The target is the large ribosomal subunit protein bL17 from Candidatus Yanofskybacteria: MRRGNHRKFGLETNQRNALYKSLATALIEHGKIKTTEAKAKSLVRFVERLITLAKKQNLNARRELLGHVGEKAVGKLMNDIAKQYGDRNGGYTRIIKLGARRGDSADMAIVEFTA

The starting binder is a nanobody: QVQLQESGGGLVQAGGSLRLSCAASGSLSNALQLGWYRQAPGKQRELVAAILIDGRTKYANSVKGRFTISRDNAANTVYLQMNSLKPEDTAVYYCNVYIDRGGIRFDKYWGQGTQVTVSS

Structure prediction before any mutation:
């Protein structure tokens, strides 16, 4: 991990990694989440890579996924989500822009899996 | 649990108008988005109009200037005013809401749909 002037939210790199691990775990377990638009854009790139890895359907993929998300989420990726998208390359998630909350300047978004 | 009931669909001549209503069984005060989607035979469901969390509206390009979405919070009802209707607007129209459940969570509800048919 490097410290310095590359902070995106004033967070350090391992705080940012923990954030996206938590967001990805939640998305996988719940199927949809609400977050900021900025986080949603980064999250979809991350989660779509995890789905591609899960589609390999082998023990090495499972072990690697356990380094990125929680055990329940790995199970859902391997057993459900990867099989749902077995014949598709990409386009597994979508972002729905909600706008900014009243009294809050942060733009919000929904991330969900596509049908 | 929110239940949505659409009404106001029917057969109308090209150039005519219809007003769709969507009555919710519960409060819409915590809605993240309220919207109307439509699905023509053999096509995927597409967004027609939405009211965003900040109150702004958005429209599909094909309906912009012709359709107007609005809401009545006291009546827990969402409306779609459809003017200058074209045969291409023929579809089943679905009401949709996203309800905030706190934190990262929300629920998504759909109505059963109402048929709009625009004859030439």

The site centers on the target's strands, where hydrophobic Ile33, Ile96, Leu98 and Ile110 lie among charged Lys32, Lys34, Arg94 and Glu112. Nearby are helical His30 and a loop carrying Ala100 and Arg101. Numbering is sequential along each chain, without an antibody scheme.

All structures and outcomes here are computed, and none has been tested in the lab. Each round mutates the template, meaning the best design so far, and is compared with it.

## Round 1: L52W/Y98S

What happens with L52W in CDR2 and Y98S in CDR3? The pair is far inferior by the score, and no reliable complex is predicted. In the template, Leu52 only grazes the target, while Tyr98 rests on the target's Ile96 and Ile110. Losing that aromatic cover could be costly, but so could the added bulk at 52.

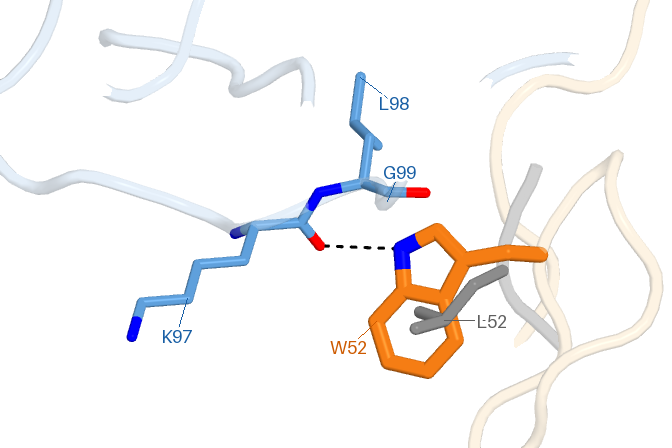
L52W near target Lys97, Leu98 and Gly99, with the old side chain gray, the new one orange and target residues blue. In every panel, a dashed line is a polar contact in that particular model; the text goes by what most predictions agree on, which may be fewer bonds.

## Round 2: R105L

How does R105L in CDR3 fare? The score is essentially unchanged, so the template stays. The binder's arginine brushes target His30 and Lys34, whereas leucine settles against His30. That new contact brings no evident gain.

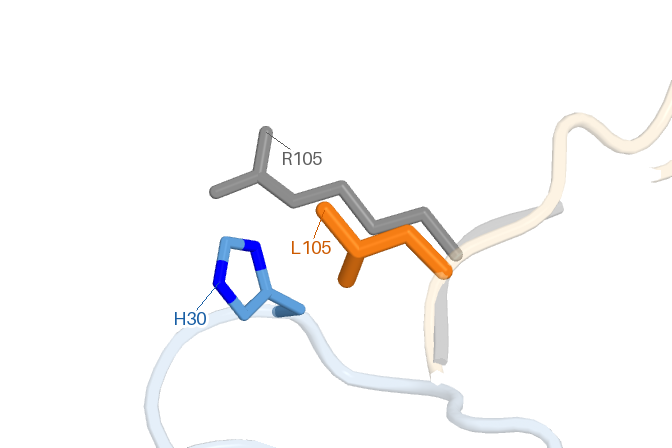
R105L beside target His30.

## Round 3: I53W/G103E

What about I53W in CDR2 with G103E in CDR3? This variant is inferior by the score. The binder's Ile53 makes a backbone-to-backbone hydrogen bond with target Leu98, which tryptophan trades for a bond to the backbone of target Gly99. Glu103 keeps glycine's backbone bond to target Lys34. The visible disruption is at 53, though neither mutation is tried alone.

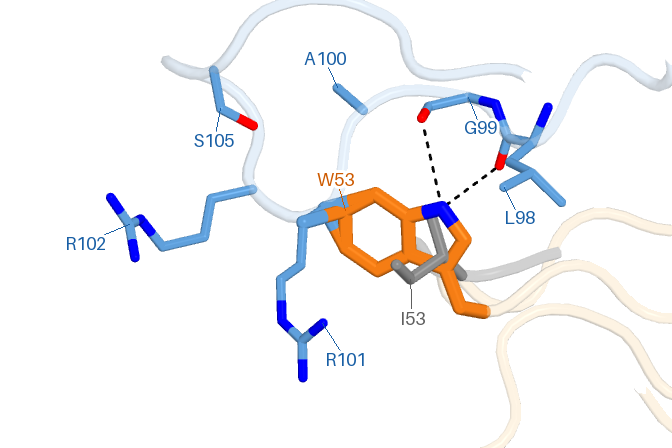
I53W with target Leu98, Gly99, Ala100 and Arg101.

## Round 4: D54G

What does D54G do in CDR2? By the score it is superior, and it becomes the template. Both aspartate and glycine merely skim the target around Ala100, so contacts don't explain the gain. Glycine may let CDR2 bend more comfortably beside the target's loop.

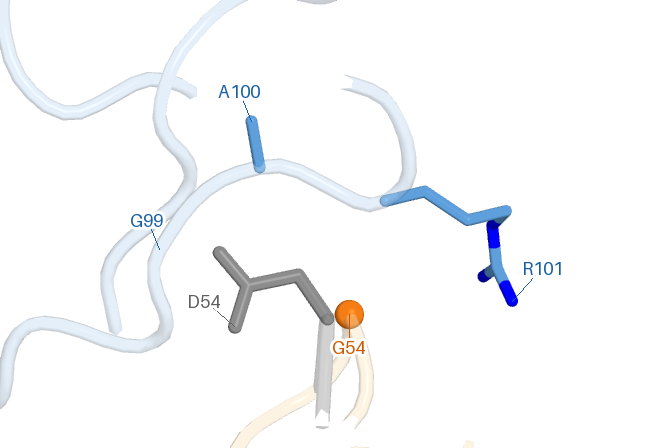
D54G near target Gly99, Ala100 and Arg101.

## Round 5: G54I

And G54I, at the same position? It scores as far inferior, and glycine stays. Isoleucine leans on target Arg101, but the binder's neighboring Ile53 loses touch with target Gly99. A bulky, branched side chain here probably strains or displaces CDR2.

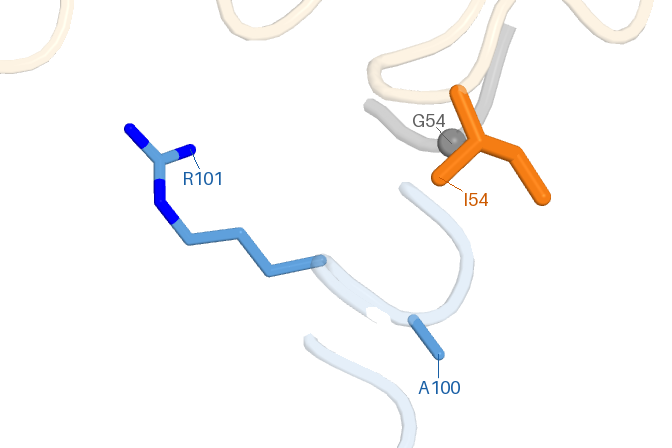
G54I next to target Ala100 and Arg101.

## Round 6: R105Y

Where does R105Y leave the design? It is level with the template and is not kept. Like leucine, the binder's new tyrosine lies against target His30. Position 105 seems to accept charged, aliphatic and aromatic side chains alike.

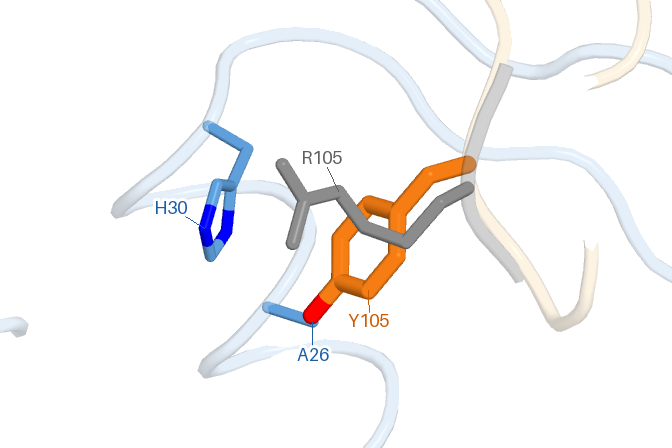
R105Y with target Ala26 and His30.

## Round 7: Y98P/F106L

How do Y98P and F106L work together in CDR3? The result is far inferior by the score, with no dependable placement on the target. The template's Tyr98 covers target Ile96 and Ile110, and its Phe106 spans target residues 32 to 34 and Ile110. Proline removes a ring and a backbone hydrogen-bond donor, making it a plausible culprit, but leucine's share is unknown.

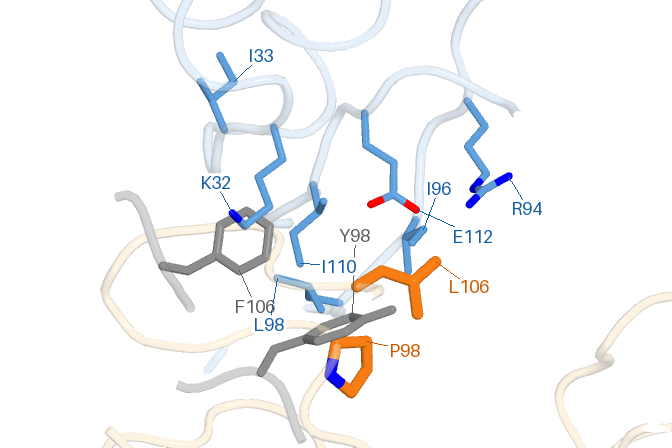
Y98P/F106L laid onto the template's pose, with target Lys32, Ile33, Ile96 and Ile110.

## Round 8: L32W

What comes of L32W in CDR1? The score marks it as far inferior. Tryptophan keeps leucine's contacts with target Lys34 and Leu98 and adds target Met108. However, the binder's Ile53 loses its backbone bond to target Leu98 and its contact with target Gly99. The large ring appears to push CDR2 out of position.

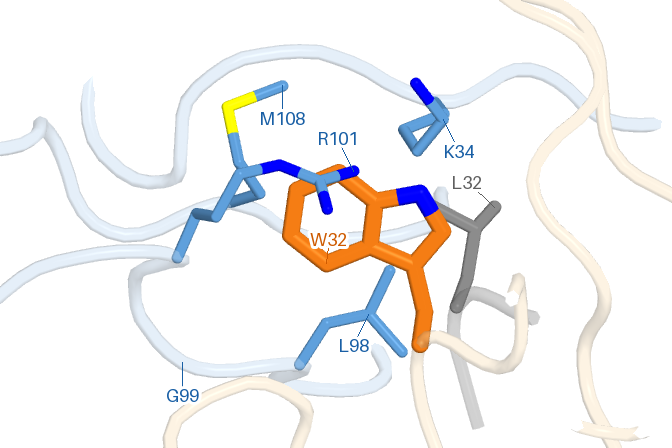
L32W among target Lys34, Leu98, Gly99 and Met108.

## Round 9: G54W/K108N

What is the effect of G54W in CDR2 plus K108N in CDR3? This pair is far inferior by the score and yields no trustworthy complex. Tryptophan fills the spot near target Arg101 where isoleucine did poorly, and asparagine removes the binder's salt bridge to target Glu112. Round 5 makes bulk at 54 a suspect, without clearing the other mutation.

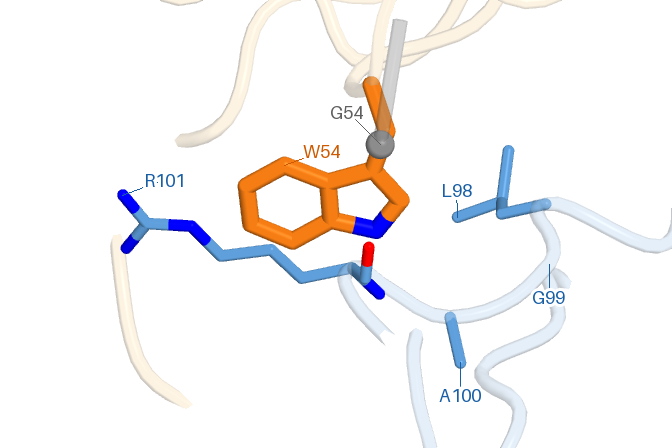
G54W near target Leu98, Gly99, Ala100 and Arg101.

## Round 10: R105L/F106V

How does CDR3 respond to R105L/F106V? The combination is superior by the score, and both mutations enter the template. The binder's Leu105 meets target His30, while Val106 keeps phenylalanine's contacts with target Ile33, Lys34 and Ile110. Elsewhere, the binder's Tyr98 gains a hydrogen bond to target Glu112, and its Leu32 reaches target Ile110.

R105L alone made no difference on the earlier template, which points to valine or the pairing. A smaller side chain at 106 may let its neighbors sit closer.

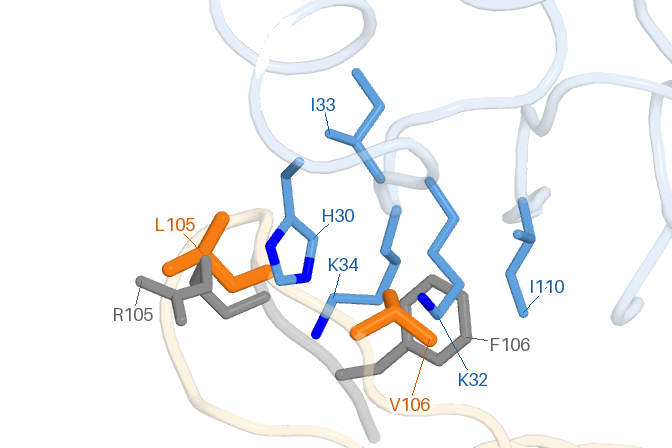
R105L/F106V against target His30, Lys32, Ile33, Lys34 and Ile110.

## Round 11: Q33Y/I53M

What follows from Q33Y in CDR1 and I53M in CDR2? The score rates this design superior, making it the new template. Where glutamine hardly reached, the binder's Tyr33 lies on target Ile96 and Leu98. Its Met53 preserves the backbone bond to target Leu98 and extends to target Met108, although its Leu32 lets go of target Ile110. Fuller coverage of the hydrophobic surface is a likely reason, but the credit cannot be divided.

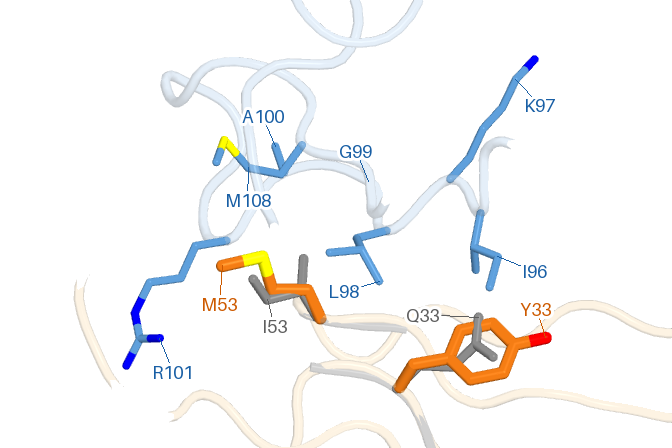
Q33Y/I53M with target Ile96, Leu98, Arg101 and Met108.

## Round 12: K108E

What does K108E, a charge reversal in CDR3, do? The score hardly moves, and lysine stays. The binder's lysine forms a salt bridge with target Glu112 but sits near the like charge of target Arg94. Glutamate pairs with target Lys32 and instead sits unfavorably near Glu112. On this mixed patch, either charge seems to get one attraction and one repulsion.

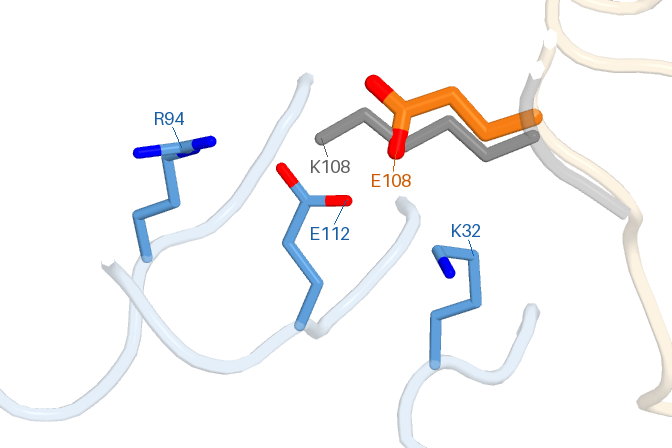
K108E among target Lys32, Arg94 and Glu112.

## Round 13: L32A/Y98K

How does the template take L32A in CDR1 with Y98K in CDR3? The variant is far inferior by the score. The binder's Ala32 loses target Lys34 and scarcely reaches target Leu98. Its Lys98 still touches target Ile96 and Ile110 but lacks tyrosine's bond to Glu112, and its Tyr33 slips off Ile96. A new salt bridge from the binder's Asp100 to target Arg101 apparently cannot offset these losses.

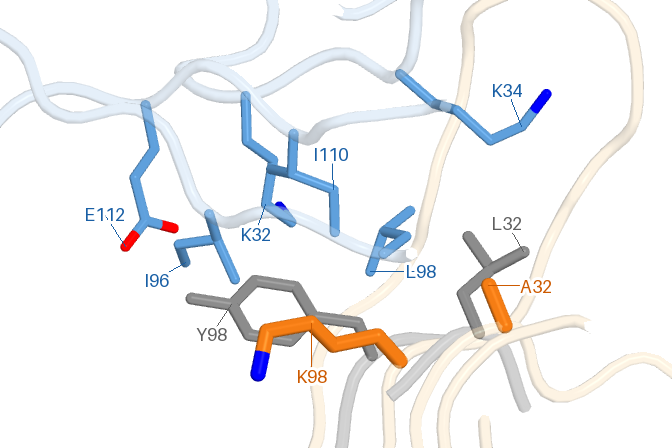
L32A/Y98K with target Lys34, Ile96, Leu98, Ile110 and Glu112.

## Round 14: I104F/K108Q

What do I104F and K108Q bring to CDR3? They score on a par with the template, which stays. The binder's Phe104 keeps isoleucine's contact with target Ile33 and backbone bond to target Lys34, while reaching helical Leu23 and Ala26. Its Gln108 sheds both the salt bridge and the repulsion. Either both mutations matter little or their effects cancel.

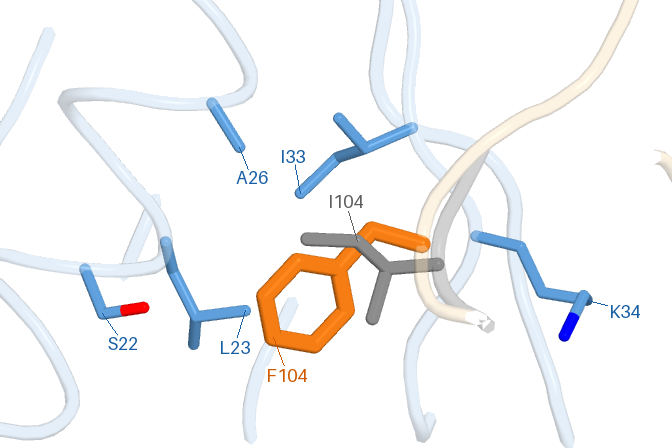
I104F near target Leu23, Ala26, Ile33 and Lys34.

## Round 15: Y98M

What about Y98M by itself? It is inferior by the score, so tyrosine stays. Methionine retains the contacts with target Ile96 and Ile110 but loses the packing and hydrogen bond with target Glu112. This suggests that tyrosine suits the spot because its ring covers hydrophobic residues while its hydroxyl can reach an acid.

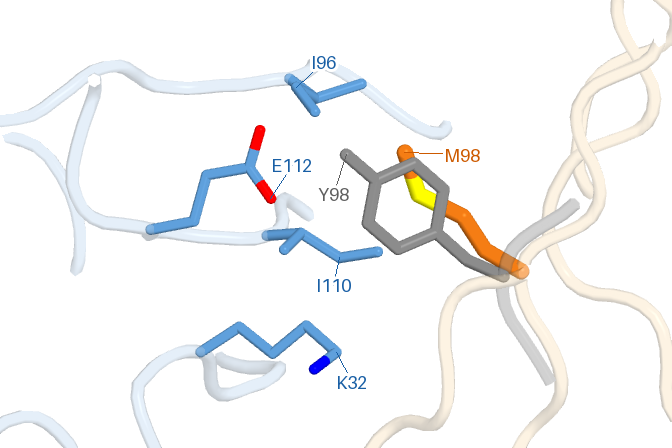
Y98M with target Ile96, Ile110 and Glu112.

## Round 16: I104V/K108L

How does I104V/K108L compare? The score shows no real difference, and neither mutation is kept. The binder's Val104 maintains the contact with target Ile33 and the backbone bond to target Lys34. Its Leu108 rests on target Lys32 with no salt bridge. At 104, the backbone bond may count for more than side-chain size.

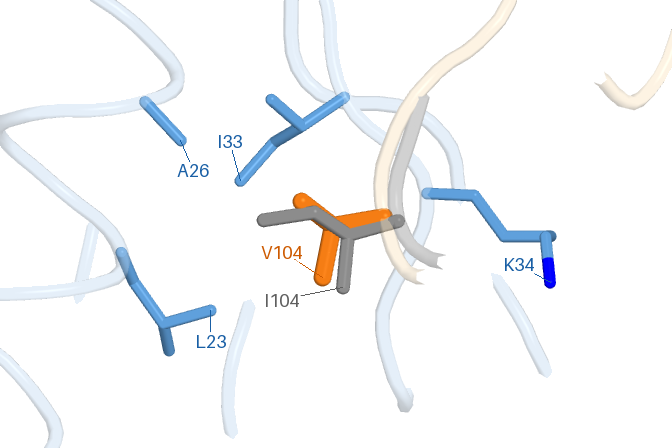
I104V near target Leu23, Ala26, Ile33 and Lys34.

## What the target wants

The best design, from round 11, carries Q33Y/I53M/D54G/R105L/F106V: QVQLQESGGGLVQAGGSLRLSCAASGSLSNALYLGWYRQAPGKQRELVAAILMGGRTKYANSVKGRFTISRDNAANTVYLQMNSLKPEDTAVYYCNVYIDRGGILVDKYWGQGTQVTVSS

It is far superior to the start by the score, and its interface is predicted with confidence.

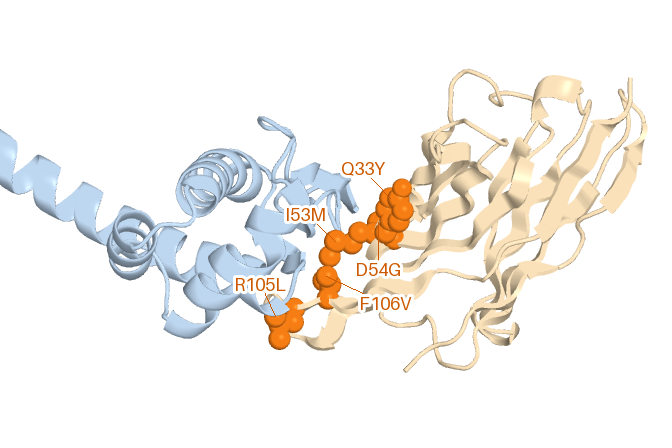
The final complex, with the target pale blue, the binder pale orange and side chains that differ from the start as orange spheres.

The predictions favor a binder that holds two backbone anchors: its residue 53 to target Leu98, and its residues 103 and 104 to target Lys34, which also forms a salt bridge with the binder's Asp100. They also favor hydrophobic cover for target Ile96, Leu98 and Ile110. On the binder, that means tyrosine at 98, which also bonds to target Glu112, and a medium-sized leucine at 32. Tyrosine at 33 with methionine at 53 is favored as a pair, as is compact valine at 106 with leucine at 105. Glycine is the best residue tried at 54.

Binder positions 104, 105 and 108 look tolerant, and extra contacts or a different charge there bring no clear predicted gain. The changes to avoid are bulk at 32 or 54, replacing the binder's Tyr98, and anything that pulls CDR2 off its backbone bond.